The target was the putative ribosomal RNA large subunit methyltransferase H from Methanoregula boonei.

Target sequence: MQVRIIAVGKIKERFLSEGIAEYTKRLSPYLKLSIVEIPEEHRGTRAPAGQEELAKEKEGGRILAAIPERAYVVALDLRGTEISSIELAARMHDWQLAGTNTIAFVIGGDLGLSDAVINRAAFRLSLSPLTFTHPMARLILVEQLYRACRINSGEPYHK

Starting nanobody (VHH), numbered sequentially along the chain: QVQLQESGGGLVQAGGSLRLSCAASGRTFSIVMMGWFRQAPGKEREFVATINWEGGRTYYTDSVKGRFTISRDNAKNTVYLQMNSLKPDDTAVYYCAAYAATPVTVTNGKIEEYWGQGTQVTVSS

Predicted starting complex, target first:
């Protein structure tokens, strides 16, 4: 199974990038993981609402370009469906049984995801009712993917 | 280092059709997706349609679904937008966009975005 994480913005804090790298390394026996970083669109502090929407659409185009053609797309969205770690593991197992070869997880920036990206998504996932920064969401996602792989393999990690 | 040249714009009556073309040159081997945006007078640029270079998956904004068709000719590095059943609200400058990928790695893949100069489409009532 191949997994691509498509994430808007740079990881500026070393501890976050090192954490992501560690879980990426741990995931290598279970899946092929790649991470594609999408440049953030900058807007002025007093930008009109229309400029925010243009920036979102430009980010959306870059996100769509990074999605593998036949990927099952999961959009991280605060208004999406909340699931447990056990349910995430079960869904990944079911996707694999259904012949899904590639899953793309999409993490938006401060502007959120464009309608085109949301419409491409097959599933909208909420990590928590709590709000996380996009770098934290990326770290949490790779850790949860590792946890799901351990659950599906019957290996100790999840209690 | 991708250059884009649009053509095919013009004046057309409502209900009519136009076909836009966008030819890519330069480092075209890295293109993974091309598309069209438009900007009407006094409005912000908006998404219209895109097509993946491999496999040809297409995406459209809701207002053009069923009327516009995006297609590609990989041998010519060219994307087309067939616009049917045109409405005055479709009047805009149409911009071609190309998305180029660097090699994807565990830690840092990148997408670069390139734009054409635009071609005017005017739909009279």
């Amino acid at each position: 199974m191949q997994v691509r994480i498509i994430a808007v913005g740079k990881i500026k804090e070393r501890f976050l990038s090192e954490g992501i790298a560690e879980y990426t390394k741990r995931l290598s026996p279970y899946l092929k993981l790649s991470i594609v970083e999408i440049p953030e669109e900058h807007r002025g502090t007093r930008a009109p609402a229309g400029q925010e929407e243009l920036a979102k659409e430009k980010e959306g185009g870059r996100i769509l370009a990074a999605i593998p053609e036949r990927a099952y797309v999961v959009a991280l969205d605060l208004r999406g469906t909340e699931i447990s770690s056990i349910e995430l593991a079960a869904r990944m197992h079911d996707w694999q049984l259904a012949g899904t070869n590639t899953i793309a997880f999409v993490i938006g920036g401060d502007l959120g995801l464009s309608d085109a990206v949301i419409n491409r998504a097959a599933f909208r996932l909420s990590l928590s009712p709590l709000t996380f920064t996009h770098p934290m969401a990326r770290l949490i996602l790779v850790e949860q993917l590792y946890r799901a792989c351990r659950i599906n393999s019957g290996e100790p990690y999840h209690k | 280092q991708v250059q884009l040249q649009e053509s095919g714009g013009g004046l057309v009556q409502a209900g009519g059709s136009l076909r836009l073309s966008c030819a890519a040159s330069g480092r075209t081997f890295s293109i993974v997706m091309m598309g069209w945006f438009r900007q009407a007078p006094g409005k912000e640029r908006e998404f219209v349609a895109t097509i993946n270079w491999e496999g040809g998956r297409t995406y459209y904004t809701d207002s053009v679904k069923g009327r516009f068709t995006i297609s590609r000719d990989n041998a010519k590095n060219t994307v087309y937008l067939q616009m049917n059943s045109l409405k005055p609200d479709d009047t805009a400058v149409y911009y071609c966009a190309a998305y180029a990928a660097t090699p994807v790695t565990v830690t840092n893949g990148k997408i670069e975005e390139y734009w054409g100069q635009g071609t005017q489409v005017t739909v009279s009532s």

All structures and all shifts in binding described here were computed predictions, and none was checked by experiment.

## Mutant 1: T105→G/E113→D

The paired CDR3 changes T105→G/E113→D greatly reduced predicted binding relative to the starting design. Binder T105 had made no consistent contact, whereas E113 had formed a salt bridge with R62 on a target helix, despite lying near the like-charged target E41. The mutant could not be placed reliably on the target. Glycine may have loosened the loop, and the shorter aspartate may have met the arginine less comfortably, but this mutant could not separate the two effects.

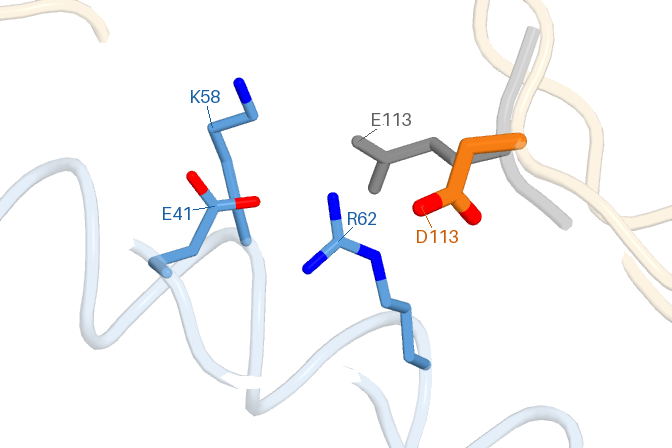
E113→D laid onto the earlier design's pose, with the old side chain in gray, the new one in orange, and target E41, K58 and R62 in blue. Each close-up shows one of several predicted models, with close polar atoms joined by dashes; a bond that most other predictions lack is treated as absent in the text.

## Mutant 2: V104→P

With V104→P in CDR3, the binder ranked lower than the starting design. The valine had rested against R4 and V36 on the target's strands, and with proline the binding arrangement became uncertain. Proline restricts the backbone and removes its amide hydrogen, so it may have disturbed the shape of the loop.

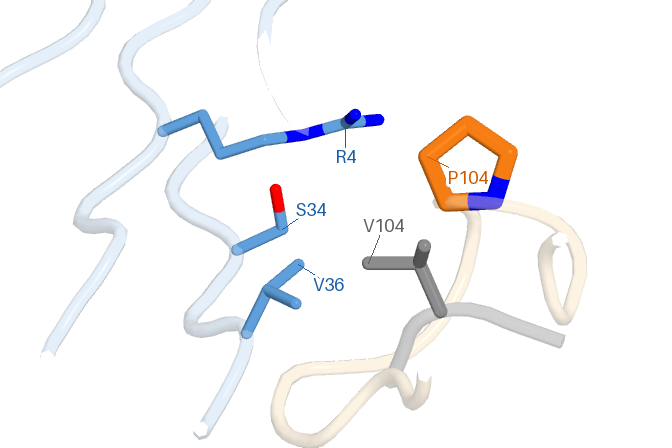
V104→P beside target R4, S34 and V36.

## Mutant 3: N108→R

N108→R, also in CDR3, was predicted to be very harmful. The asparagine had only grazed target I35 and E37, yet the mutant yielded no dependable model of the complex. Such light contacts did not explain so large a loss. One possibility was that the long, charged arginine disturbed neighboring binder G109, whose backbone hydrogen-bonded to those same target residues.

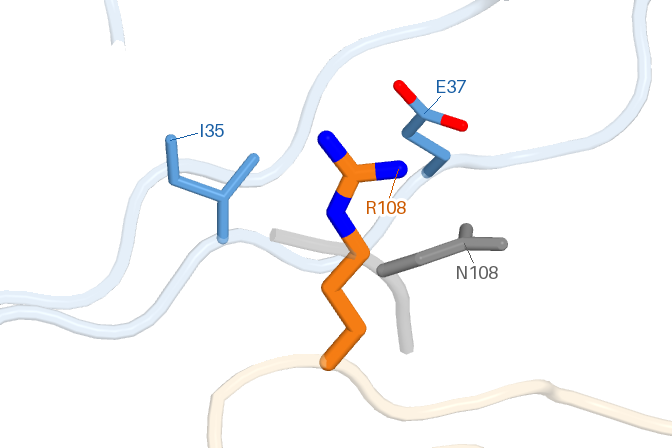
N108→R next to target I35 and E37.

## Mutant 4: N52→K

The CDR2 change N52→K improved predicted binding. Asparagine had scarcely reached target L64 and E69, whereas lysine hydrogen-bonded to the backbone of target L64, A65 and I67, where a helix gives way to a loop. The end of a helix exposes carbonyl oxygens, which probably suited a long side chain tipped with a positive charge. Binder R57 also gained a salt bridge with target E69, and binder E113 settled against target R62. This mutant became the best design so far.

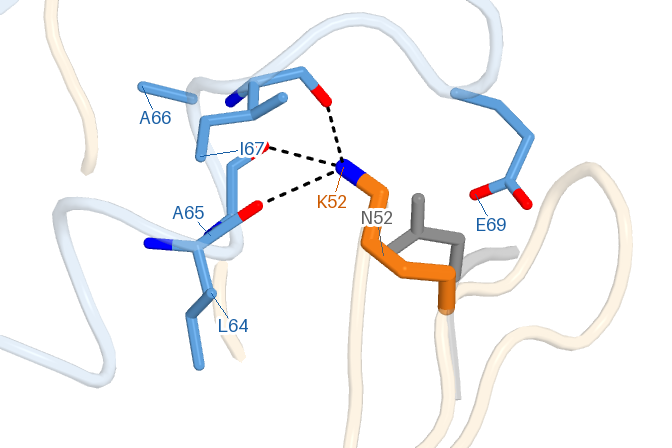
N52→K with target L64, A65, A66, I67 and E69.

## Mutant 5: E113→W

Adding E113→W to the K52 design made a much poorer predicted binder. The CDR3 glutamate had both leaned on target R62 and paired with its charge, and with tryptophan the complex could not be modelled with confidence. A bulky, neutral ring cannot form that salt bridge, so lost charge pairing, crowding or both could have been responsible.

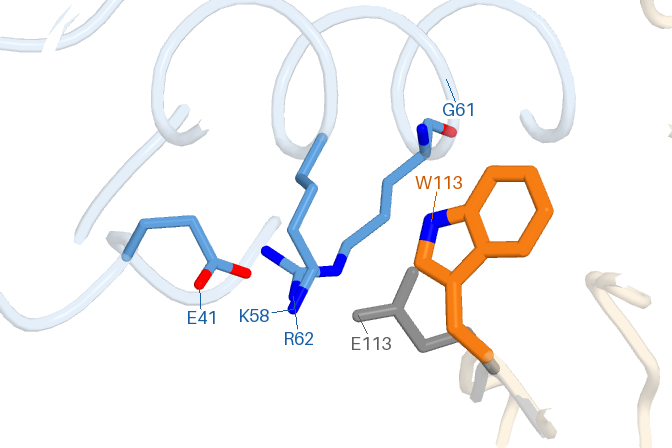
E113→W laid onto the earlier pose, near target E41, K58, G61 and R62.

## Mutant 6: I111→N

I111→N was predicted to destabilize the complex severely. This CDR3 isoleucine had nestled among target I38, R62, A65 and A66, spanning a strand and a helix. No reliable placement emerged for the mutant. Asparagine is not much smaller, but its amide needs hydrogen-bond partners, which this largely nonpolar patch probably could not supply.

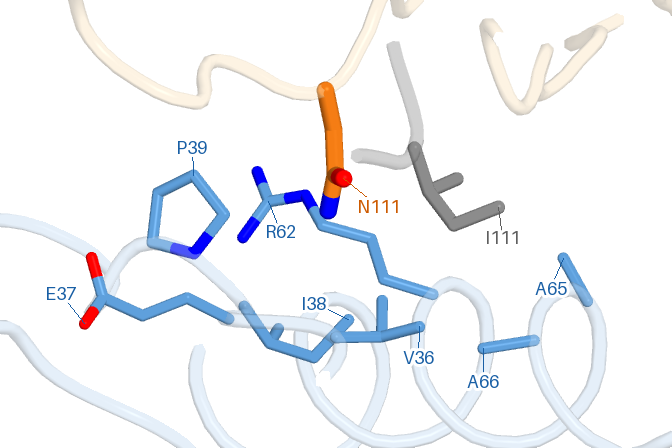
I111→N laid onto the earlier pose, among target residues including I38, R62, A65 and A66.

## Mutant 7: M33→F

The CDR1 mutant M33→F ranked far lower than the best design so far. Methionine had lain along the target helix at G61, L64 and A65, and the mutant's position on the target was unresolved. Both side chains are hydrophobic, so shape was the likelier problem. A flexible methionine can follow a helix surface closely where a rigid aromatic ring may not fit.

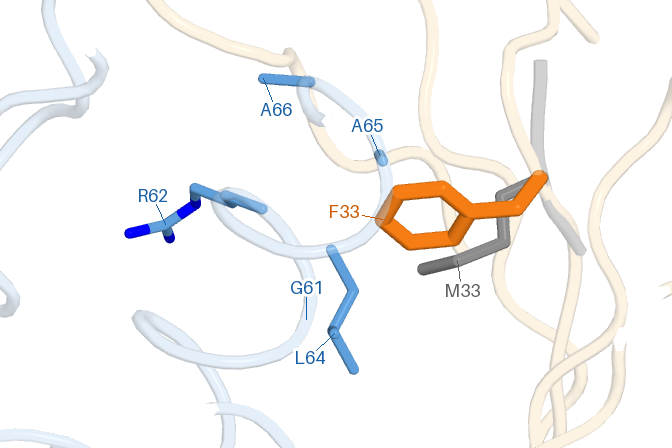
M33→F laid onto the earlier pose, facing target G61, R62, L64, A65 and A66.

## Mutant 8: T107→L

T107→L in CDR3 left predicted binding essentially unchanged. Threonine had touched S34 on a target strand, while leucine reached T24 on a target helix instead. One contact seemed to have been traded for another of similar worth, and the change was not carried forward.

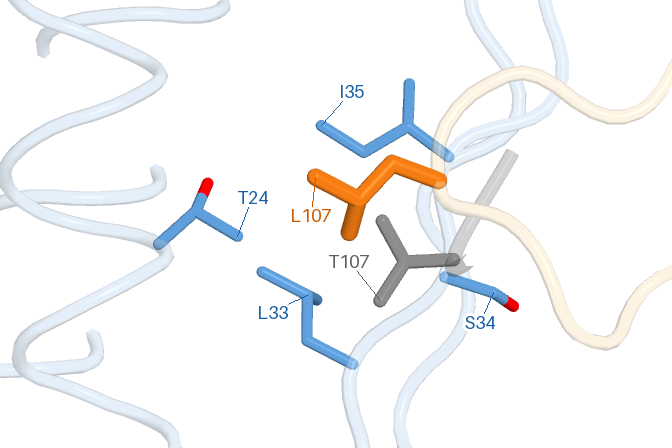
T107→L near target T24, L33, S34 and I35.

## Mutant 9: A101→L/V104→I

Together, the CDR3 changes A101→L/V104→I greatly improved predicted binding. Binder A101 had lacked a stable contact, but the longer leucine reached target V36, a natural hydrophobic partner. Position 104 made no persistent contact in this background as either valine or isoleucine, and binder Y99 lost its contact with target G61.

The new leucine contact was the most visible explanation, but isoleucine might have helped shape the loop, and neither change was tested alone. Both joined K52 in the best design so far.

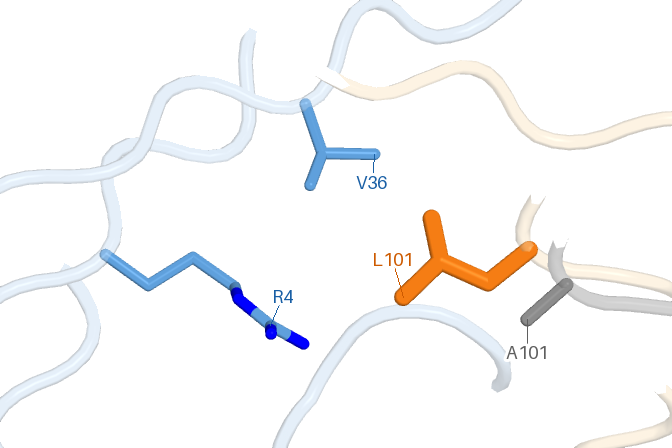
A101→L beside target R4 and V36.

## Mutant 10: T107→I

T107→I was predicted to be harmless but brought no advantage. In the updated design, binder T107 had formed a backbone hydrogen bond with target I35. Isoleucine lay against target T24 and I35, but that bond was no longer seen. The added packing may have offset its loss, and threonine was retained.

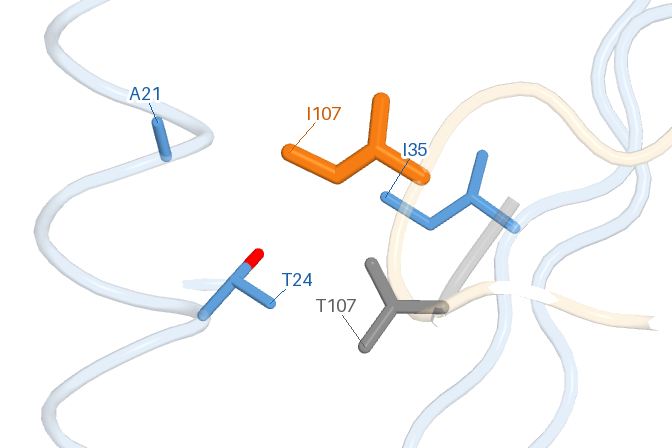
T107→I with the old binder laid onto the new pose, near target A21, T24 and I35.

## Mutant 11: G109→A

G109→A in CDR3 produced a better predicted binder. Like glycine, alanine hydrogen-bonded through its backbone to the backbone of target I35 and E37, much as neighboring strands pair in a sheet. Nearby, binder T107 gained a contact with target T24. Alanine has less backbone freedom than glycine, so it may have held this segment in its pairing shape while adding little bulk. The change was carried forward with K52, L101 and I104.

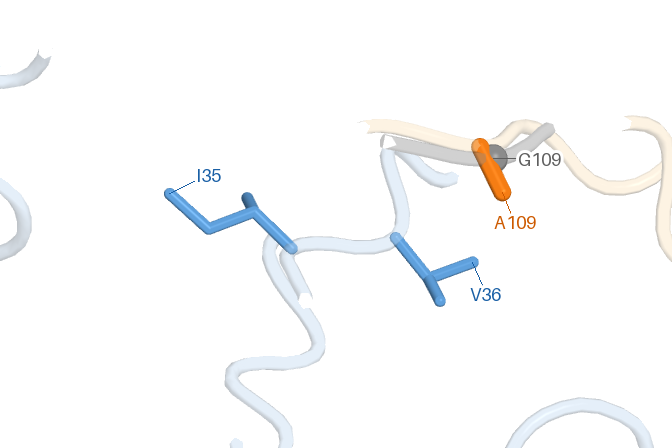
G109→A alongside target I35 and V36.

## Mutant 12: L101→N/A109→L

Predicted binding was sharply reduced by L101→N/A109→L. At binder position 101, asparagine gave up the hydrophobic contact with target V36 and only brushed target R4. Leucine at 109 kept the backbone bonds to target I35 and E37, and both it and binder I111 now touched V36. Meanwhile, binder M33 lost contact with target G61.

New contacts with V36 were thus not enough to rescue the mutant. Polarity at 101, excess bulk at 109 or both could have caused the loss.

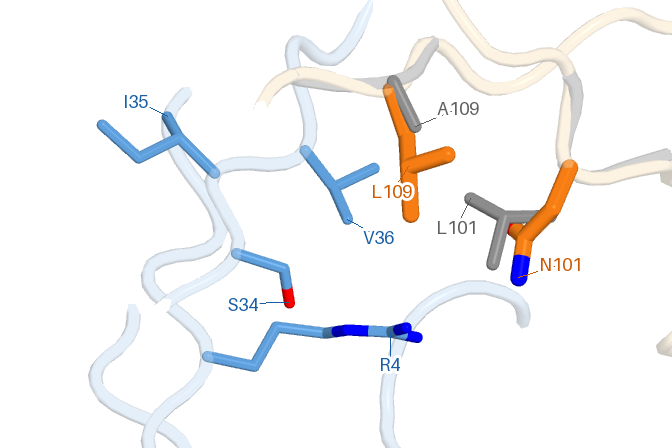
L101→N/A109→L with target R4, S34, I35 and V36.

## Mutant 13: G55→K/I111→D

G55→K/I111→D ranked far lower than the best design so far. G55 in CDR2 had made only glancing contact with target E69, while binder I111 had filled the patch formed by target I38, R62, A65 and A66. The mutant had no trustworthy bound structure. Burying a charged aspartate there would probably be costly even with an arginine nearby, although replacing the CDR2 glycine could also have contributed.

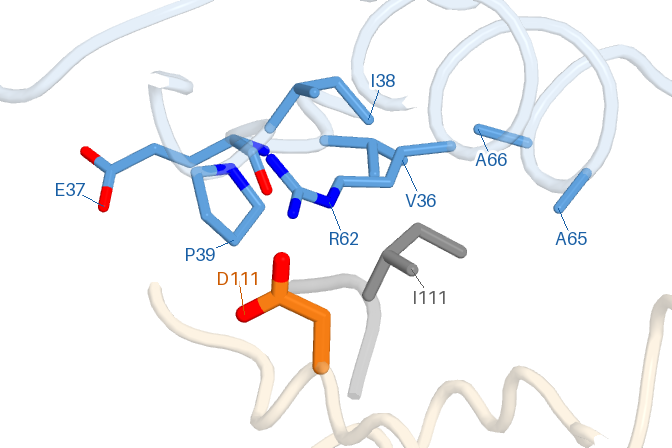
I111→D laid onto the earlier pose, with surrounding target residues including I38, R62, A65 and A66.

## Mutant 14: Y59→L

The CDR2 change Y59→L made no appreciable difference to predicted binding. Tyrosine had rested on target L64, whereas leucine only skimmed target L64 and A116. Weakening this contact cost little, which suggested that the aromatic ring was not a major anchor. The best design so far kept its tyrosine.

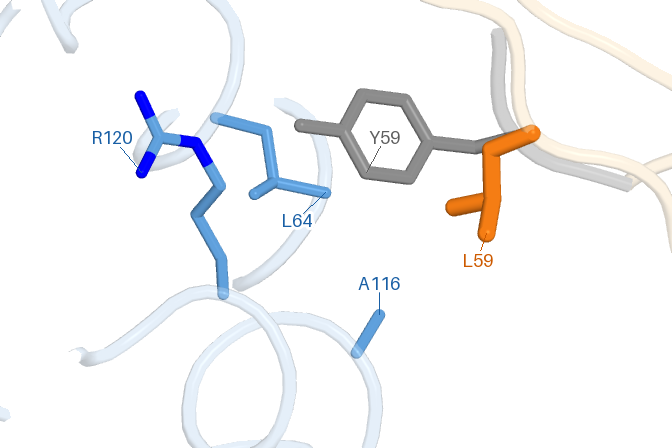
Y59→L near target L64, A116 and R120.

## Mutant 15: I111→V/E113→D

I111→V/E113→D, which shortened each CDR3 side chain by one carbon, was predicted to be harmful. Valine still contacted target I38, R62 and A66 and added a backbone hydrogen bond with target E37, but it no longer reached A65. Aspartate kept the salt bridge with target R62 but lost the packing that glutamate had provided.

Elsewhere, binder M33 and Y99 gained contacts with target L64 and G61, respectively, and binder framework residue R45 replaced E44 against target L54. These adjustments did not prevent the decline, which this mutant alone could not assign to either change.

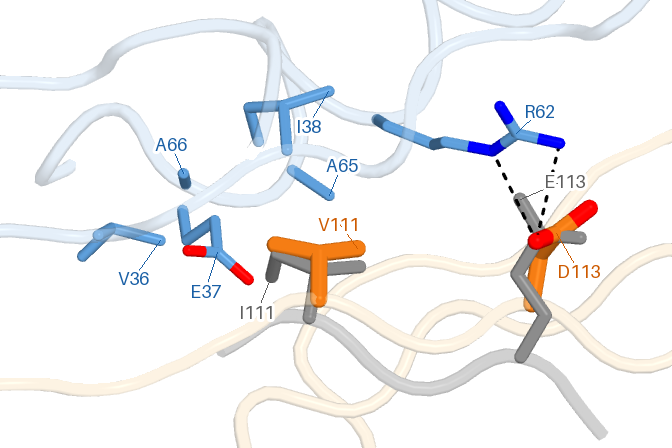
I111→V/E113→D with target V36, E37, I38, R62, A65 and A66.

## Mutant 16: T107→I/N108→I

With T107→I/N108→I, the binder ranked about level with the best design so far. Binder I107 kept the contact with target T24 and the backbone bond to I35, and added packing against target S34 and I35. Binder I108 lay against target E37, where asparagine had only grazed I35. The extra contacts brought no predicted gain, perhaps because this stretch depended more on backbone pairing than on side-chain packing. Neither change was kept.

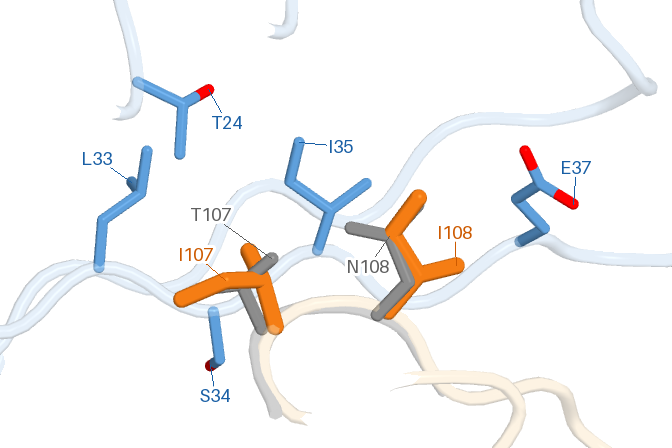
T107→I/N108→I along target T24, L33, S34, I35 and E37.

## Mutant 17: I111→N

I111→N, now made in the design carrying L101, I104 and A109, again gave a far poorer predicted binder. Isoleucine had still occupied its place among target I38, R62, A65 and A66, and the asparagine mutant could not be positioned with any certainty. The improvements elsewhere in CDR3 apparently could not compensate for a polar residue at this site.

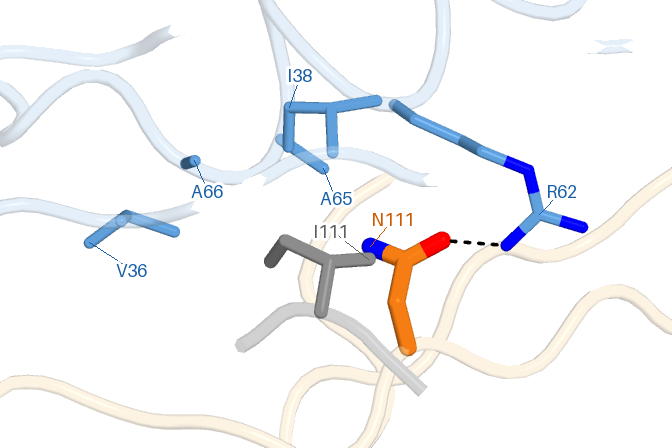
I111→N amid target V36, I38, R62, A65 and A66.

## Mutant 18: I111→V

On its own, I111→V left predicted binding about unchanged and was not adopted. Valine held on to target I38 and R62, lost A65 and A66, and added a backbone hydrogen bond with target E37. Binder L101 picked up a contact with target A66. A smaller hydrophobic side chain therefore seemed acceptable here. The comparison also pointed to E113→D as the source of the loss in mutant 15, at least when combined with valine.

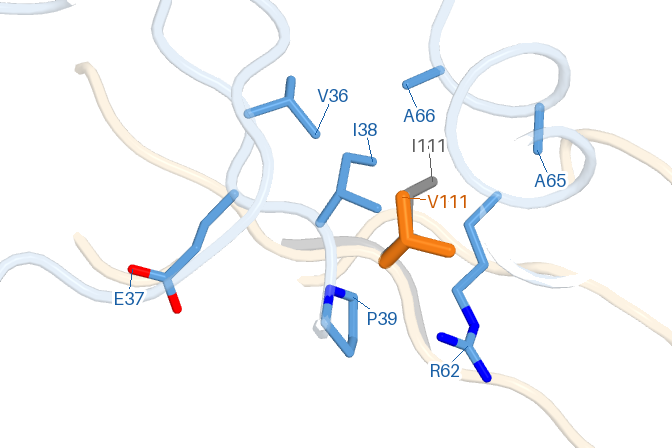
I111→V among target residues including E37, I38, R62, A65 and A66.

## The best design and what the predictions favored

The best design overall was mutant 11, which carried N52→K/A101→L/V104→I/G109→A. It ranked far higher than the starting design, and its interface was predicted with confidence.

Final sequence: QVQLQESGGGLVQAGGSLRLSCAASGRTFSIVMMGWFRQAPGKEREFVATIKWEGGRTYYTDSVKGRFTISRDNAKNTVYLQMNSLKPDDTAVYYCAAYALTPITVTNAKIEEYWGQGTQVTVSS

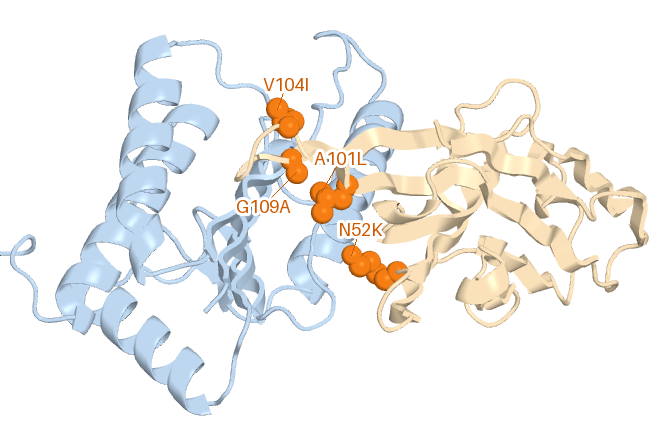
The whole final complex, with the target in pale blue, the binder in pale orange and the side chains that differ from the start as orange spheres.

The predictions favored a binder that engaged both the target strand around I35 to I38 and the helix around G61 to A66. Between them, binder position 111 needed a branched hydrophobic side chain, either isoleucine or valine. Along the strand, binder positions 107 and 109 supplied backbone hydrogen bonds, with alanine preferred over glycine at 109. Leucine at 101, reaching target V36, was favored in combination with isoleucine at 104.

On the helix, the predictions favored flexible methionine at binder position 33, glutamate at 113 to pair with and lie against target R62, and lysine at 52 to bond with the backbone at the helix end. Binder V32 and Y99 also touched this helix, and binder E44 and R57 formed salt bridges with target R43 and E69, respectively, but those binder positions were never varied.

Leucine at 59 and larger aliphatic residues at 107, including isoleucine at both 107 and 108, were tolerated without predicted benefit. The changes to avoid, as judged by predicted binding, were a polar residue at 111, phenylalanine at 33, proline at 104, arginine at 108, and tryptophan or probably aspartate at 113, along with the combination L101→N/A109→L.